Client: The site I want to cover on a class F sortase from Streptomyces is rich in alanine, glycine and leucine, with a few scattered charges. How does a binder grip so many small, nonpolar side chains and so much exposed backbone?

The target sequence is: MNHRRLAAAAFAATAAGGVLMAAGWSGHGTPHTPPDAGVIPAASAPPAAGSSRQSPPVSVRGPHGFHAPVTPVAATADGGLGLPDGGDRGGWWALGAAAGSAEGTVLIAGHVDTAAGLGAFAALHHLAPGERIEVIGADRHTYRYTITARRTYRRDALPADLFLPRGAHRIALVTCAGAYDEDNRLYSHNLVLYGTPTPEPMTPGAAELRNLTGFPVSSRVTG

My starting minibinder, of 84 residues, is: MPTIVDYLEDSFAYWSEKFEKSEKYKEEFKKLKEEFEKLKKEYDEAEKNGSPKLEEIEKKLEKVKFKLNELIYKSGTVPGGIRN

A model of the two together, with the target as the first chain:
Amino acid sequence: MNHRRLAAAAFAATAAGGVLMAAGWSGHGTPHTPPDAGVIPAASAPPAAGSSRQSPPVSVRGPHGFHAPVTPVAATADGGLGLPDGGDRGGWWALGAAAGSAEGTVLIAGHVDTAAGLGAFAALHHLAPGERIEVIGADRHTYRYTITARRTYRRDALPADLFLPRGAHRIALVTCAGAYDEDNRLYSHNLVLYGTPTPEPMTPGAAELRNLTGFPVSSRVTG
Amino acid sequence: MPTIVDYLEDSFAYWSEKFEKSEKYKEEFKKLKEEFEKLKKEYDEAEKNGSPKLEEIEKKLEKVKFKLNELIYKSGTVPGGIRN
């Protein structure tokens, strides 16, 4: 990985280099395991009621310059999840949920780097709970998510529930992380950012709002 | 751009190796693969002809996708991660 000396951090002003360095790959005390943060959405949470719009993702974007076109990917012969050729794009696990699905995880992964330089998914190392992600579907609608957690897992040890087809809809964004083994050209870990659908503008957390007949949050808000 | 048939075809090919040796799941997988092959034929014909049935066939393929995904999950054959 001659192009990524983690000087990718030096590219923070340009291409996300600072992202990689800031994510703790060197000089931050966790070059092998970036700090975990936030709360993972429960895989078993009930799905949202009613019908919802859903679409295969065709691009994803977020803060810190995160942006990539997205194409479908499948499993690889070595038992992993495939990535598209080229570091500028992401791969959507095509057997998984589409953007906006009522159930399951929309899982999108991409390169942290390639021989040509930093990948678009290097930016994931800058993302933190509370930040927003937008997925553009093939239907040209925008599906919005809020990041709720980041986790680092050993290579080949992603939680199986990322592939669970049921449960409340969530997003998972995946890239490589941790120490780089130059002899085998492998990173030691995968970084996952979890998110949940961003609610449309509506009443606040009492949105579990007791259903249609619950508290009139409006009377509290207008105070 | 890959279609739902393209990535289901790749997926059925990949999981065939895993499920051919599975006494517990091999018959369920075989039935699902047969359903997919029938729908693939219908899809290819409808796509070639510009048929209005294509959307209906895609919905059936989405159900096959969901069933395959459930089978993969409950059998423990999910992907382990990505390699850069």

Consultant: It starts with two helices lying against the target and a tail that reaches toward the target's C176, hydrogen bonding to backbone along the way. All structures and outcomes here come from computation, not experiment. Each step alters the incumbent, the best design so far, and is compared with it.

Client: What does Y14W do in the binder's first helix?

Consultant: It is predicted to diminish binding. Tyrosine rests on the target's A75 and T76. Tryptophan also reaches A74 and A77 and hydrogen bonds to the A75 backbone, so the contacts don't explain the loss.

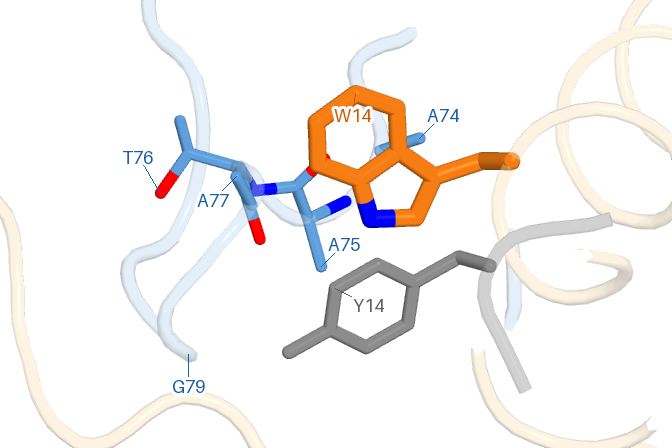
Y14W beside target A74 to A77, with the old side chain gray, the new one orange and target residues blue. The close-ups each come from a single predicted structure, whose polar contacts are dashed; the description keeps to bonds found in a majority of the models.

Client: And V78P, in the tail?

Consultant: Predicted binding falls sharply. Valine lies against the target's A160 and F163, but with proline no reliable pose emerges. Its ring may restrict a bend that the tail needs.

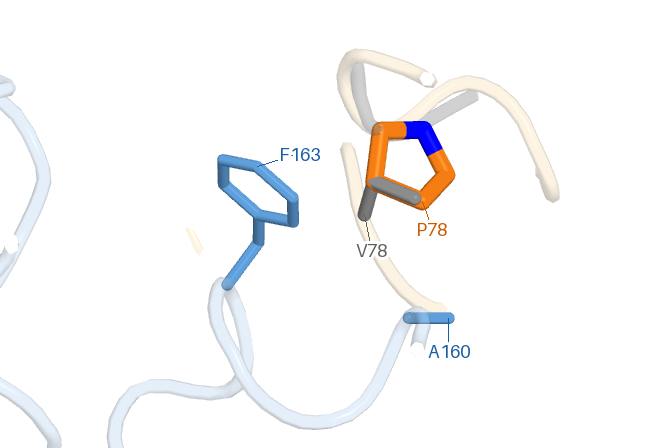
V78P with target A160 and F163.

Client: How about Y73W, in the third helix?

Consultant: That swap is predicted to diminish binding. Tyrosine covers the target's A160, L164 and P165, while tryptophan misses P165. The larger ring perhaps fits this patch less well.

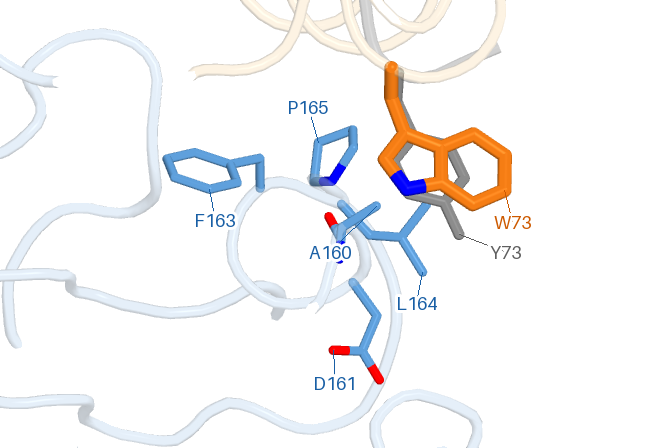
Y73W near target A160, L164 and P165.

Client: What happens with R83A in the tail?

Consultant: Binding is expected to weaken. Arginine, though close to the target's positive R155, forms a salt bridge with D156 and leans on L186. Alanine gives up both for a backbone hydrogen bond with target L81. The binder's G80 and I82 also lose contacts, suggesting that a long side chain steadies the tail.

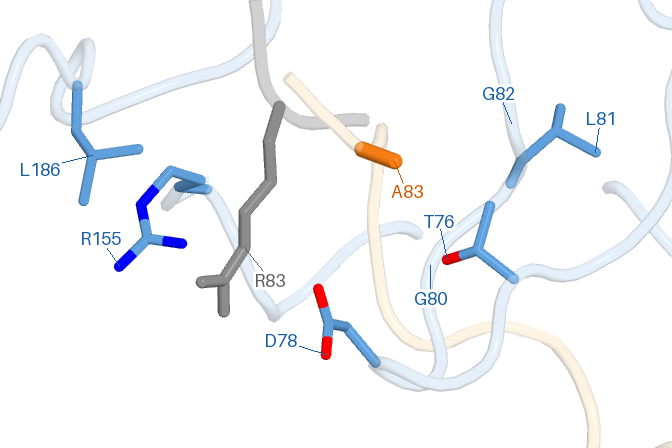
R83A among target D78, L81, R155 and L186.

Client: And F66Y, in the third helix?

Consultant: Predicted binding hardly moves. Phenylalanine touches the target's P165 and R166, and tyrosine only P165. The hydroxyl brings no evident benefit, so the incumbent stays.

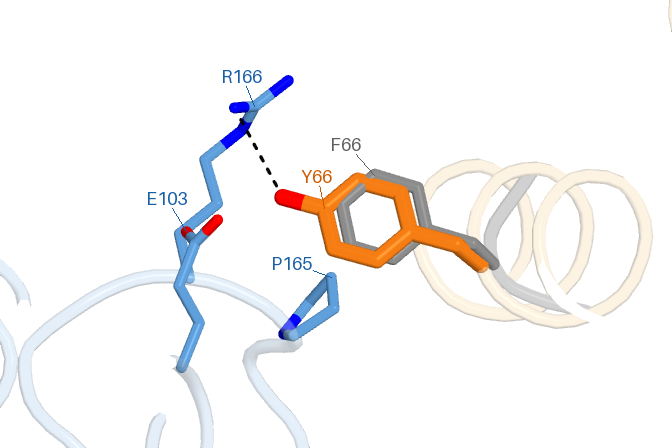
F66Y beside target P165 and R166.

Client: What about Y7L, D10W and K65W together?

Consultant: They are predicted to diminish binding greatly, leaving no trustworthy pose. The binder's Y7 had rested on target P72 and A94, while D10 had no steady partner. K65 had touched target L95 and hydrogen bonded to the A94 and G96 backbone, which tryptophan could hardly copy, but no single swap can be blamed.

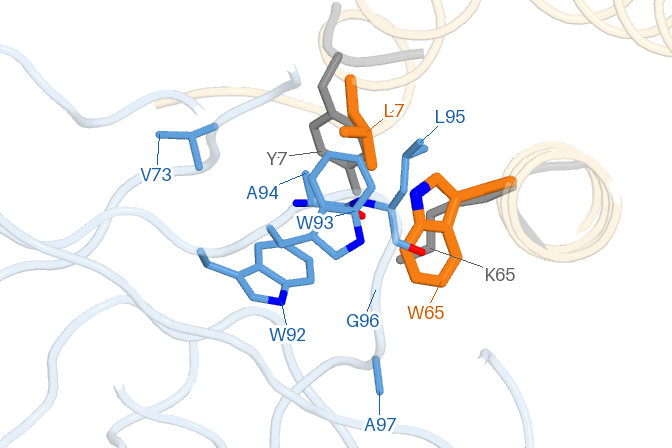
K65W and Y7L near target A94, L95 and G96, with the variant laid onto the earlier pose.

Client: And P79T, in the tail?

Consultant: The prediction is a large loss of binding, with no dependable pose. Proline nestles among the target's G80, L81, W93 and F163. Threonine is more polar and flexible, so it probably sacrifices both packing and tail shape.

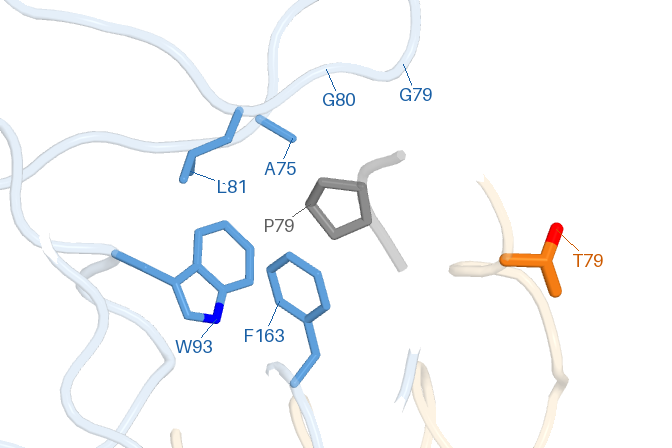
P79T near target L81, W93 and F163, with the variant laid onto the earlier pose.

Client: How does Y73I fare?

Consultant: It is predicted to diminish binding severely, and the binder's placement becomes uncertain. A short, branched side chain presumably cannot span the target's A160, L164 and P165 as tyrosine's flat ring does.

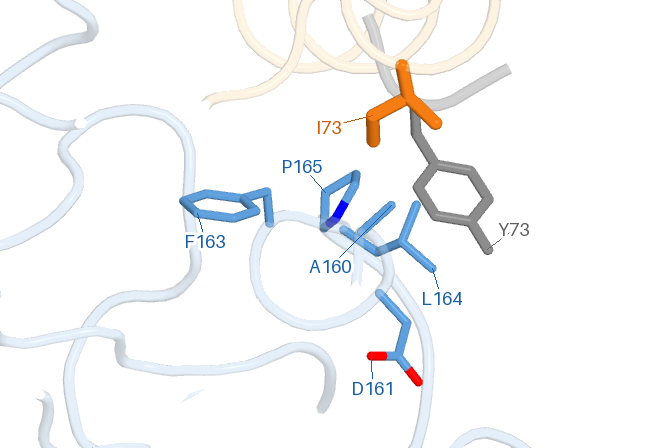
Y73I near target A160, L164 and P165.

Client: What about Y7F, V78H and R83K together?

Consultant: This step is predicted to boost binding, and all three swaps enter the incumbent. F7 leaves the target's P72, keeps A94 and adds A74 and L95. H78 retains valine's partners, A160 and F163. K83 still touches target L186, but pairs with D78 instead of D156 and no longer lies close to R155. Less repulsion may help, though the credit cannot be divided.

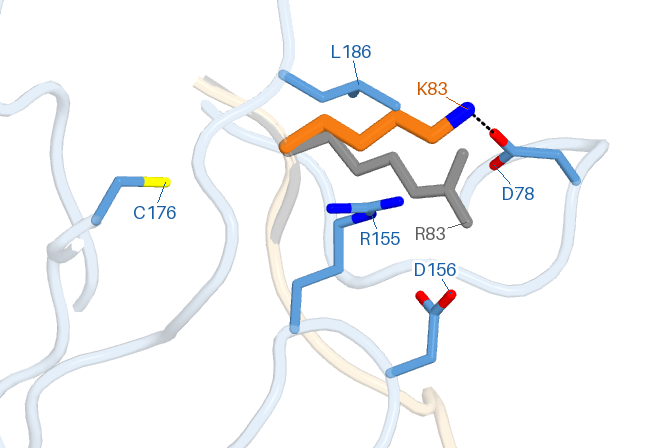
R83K among target D78, R155, D156 and L186.

Client: Then Y14F, G80D and K83M?

Consultant: Binding is predicted to stay about level, so none is kept. F14 loses tyrosine's hydrogen bond to the target's T76 backbone but adds contact with A77. The binder's D80 preserves glycine's backbone bonds and touches target D156. M83 keeps L186 without the salt bridge. Gains and losses may be cancelling.

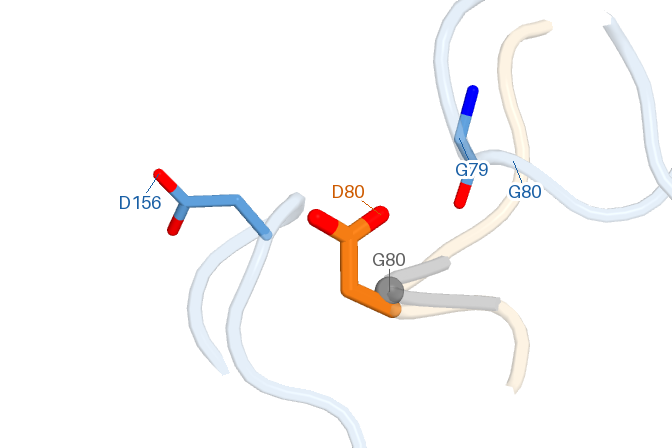
G80D near target G79, G80 and D156.

Client: And F7V alone?

Consultant: It is predicted to boost binding and joins the incumbent. Valine keeps the target's A94 and L95 while releasing A74. The binder's M1 now meets target P72 and its L68 regains L95, although K65 loses its bond to A94. A smaller side chain may let the helices settle better.

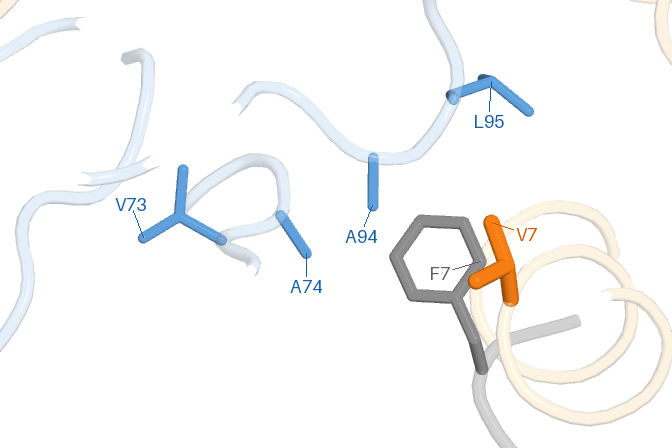
F7V near target A74, A94 and L95.

Client: What do Y14E, E70K and H78Q do?

Consultant: Together they are predicted to diminish binding greatly. E14 only grazes the target's A75 to A77, while Q78 retains A160 and F163. K70 replaces a salt bridge to target R166 with like charges side by side. Lost packing and repulsion are both plausible causes.

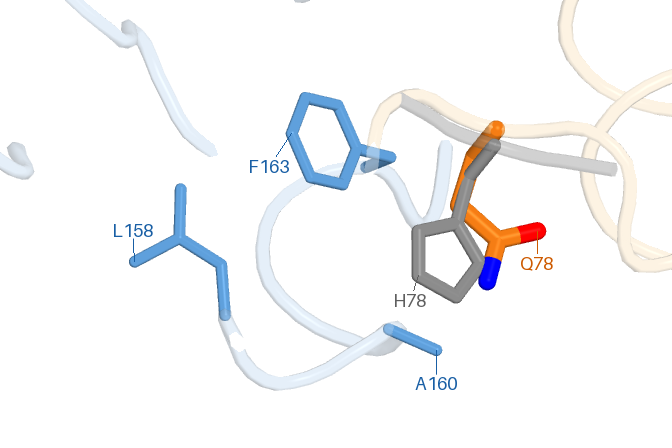
H78Q near target L158, A160 and F163.

Client: And S11T, Y14G and N69A?

Consultant: Modelled binding drops steeply, and the pose shifts. T11 still touches the target's L95, but G14 loses tyrosine's hold on A75 and T76, and A69 cannot hydrogen bond to the L95 backbone. The binder's W15 moves from target W93 and L95 to A75 through A77, perhaps filling the space tyrosine left.

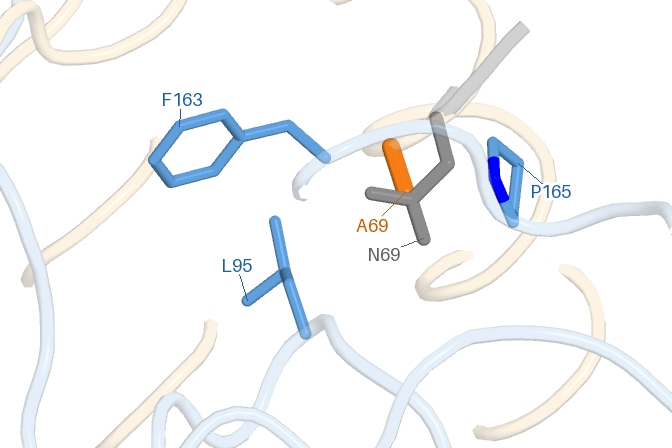
N69A near target L95, F163 and P165.

Client: What about H78K?

Consultant: That swap is predicted to diminish binding markedly. Lysine keeps the target's A160 but loses F163, and the binder's W15 comes off W93 and L95. A flexible, charged chain seems to suit this nonpolar patch less than valine or histidine.

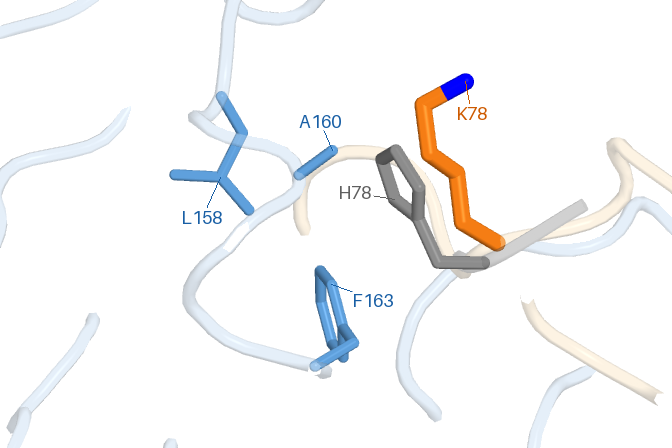
H78K near target L158, A160 and F163.

Client: And Y14P?

Consultant: Much weaker binding is predicted. Proline touches only the target's A75, losing both packing and hydrogen bonding at T76, and it probably distorts the helix. Even the binder's distant N84 loses its bonds to the target's V112 and D113 backbone.

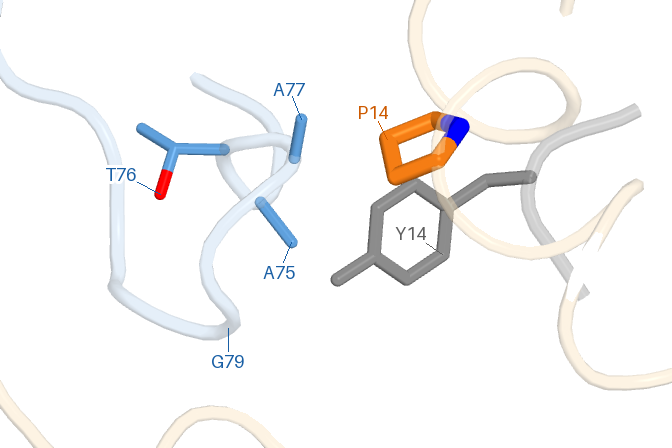
Y14P beside target A75, T76 and A77.

Client: How about I72R, in the third helix?

Consultant: It is predicted to diminish binding substantially. Isoleucine just brushes the target's L95, whereas arginine reaches W93 and F163 and hydrogen bonds to the F163 backbone. But the binder's V7 and S11 lose L95, and its M1 loses P72. Accommodating the long, charged side chain may displace the first helix.

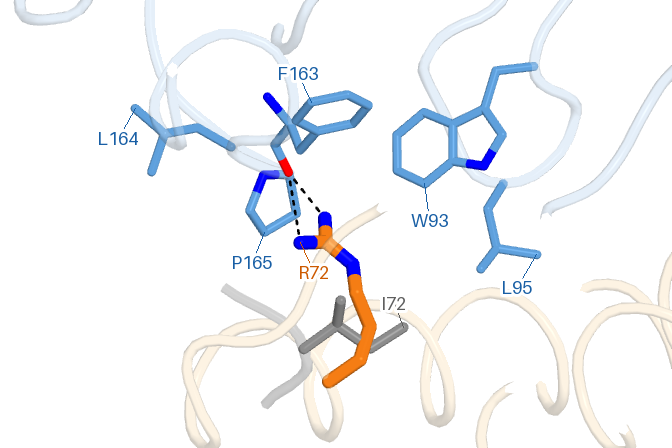
I72R among target W93, L95 and F163.

Client: And W15Y, in the first helix?

Consultant: Predicted binding declines. Tryptophan lies against the target's W93 and L95, which tyrosine scarcely reaches. The broader ring appears necessary to fill that space.

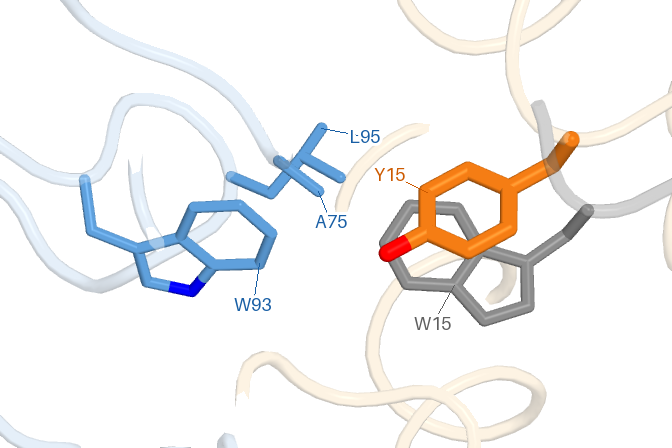
W15Y near target A75, W93 and L95.

Client: What does M1L do at the binder's N-terminus?

Consultant: It leaves predicted binding essentially unchanged, so methionine stays. Leucine keeps the target's P56 and loses P72, suggesting that this edge contact matters little.

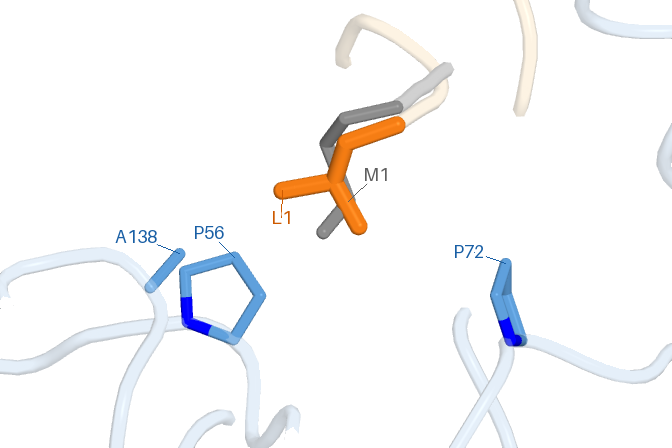
M1L near target P56 and P72, with the old binder laid onto the new pose.

Client: Which design comes out best?

Consultant: The incumbent carrying Y7V, V78H and R83K. It has a confidently modelled interface and is predicted to bind far better than the start.

Its sequence is: MPTIVDVLEDSFAYWSEKFEKSEKYKEEFKKLKEEFEKLKKEYDEAEKNGSPKLEEIEKKLEKVKFKLNELIYKSGTHPGGIKN

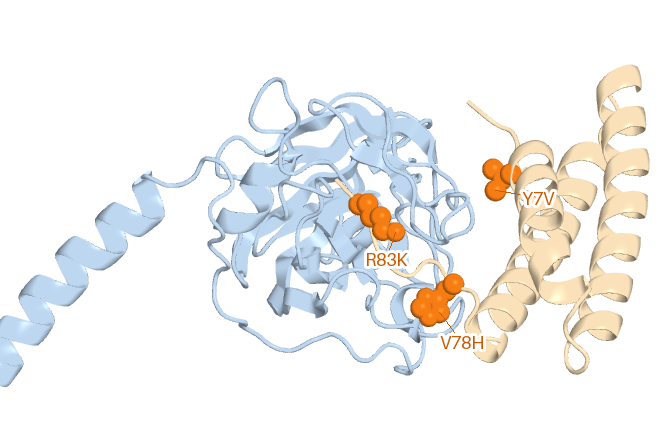
The final complex, with the target pale blue, the binder pale orange and side chains that differ from the start as orange spheres.

Client: So what does this target want from a binder?

Consultant: The predictions favor closely fitted packing supported by hydrogen bonds to the target's backbone. On the binder's helices, that means a compact valine at 7, tryptophan at 15 against target W93 and L95, and tyrosine-sized rings at 14 and 73. K65 and N69 bond to backbone and E70 pairs with target R166, though these were changed only alongside other swaps.

In the tail, they favor histidine or valine at 78 and proline at 79, both against target F163, and a long side chain such as lysine at 83 over target L186. The binder's I82 fills a nonpolar pocket and its N84 bonds to target V112 and D113, but neither was varied.

The things to avoid are proline at 14 or 78, lysine at 78, arginine at 72, alanine at 83 and tryptophan at 14 or 73. Extra contacts at one position can still come with weaker predicted binding overall.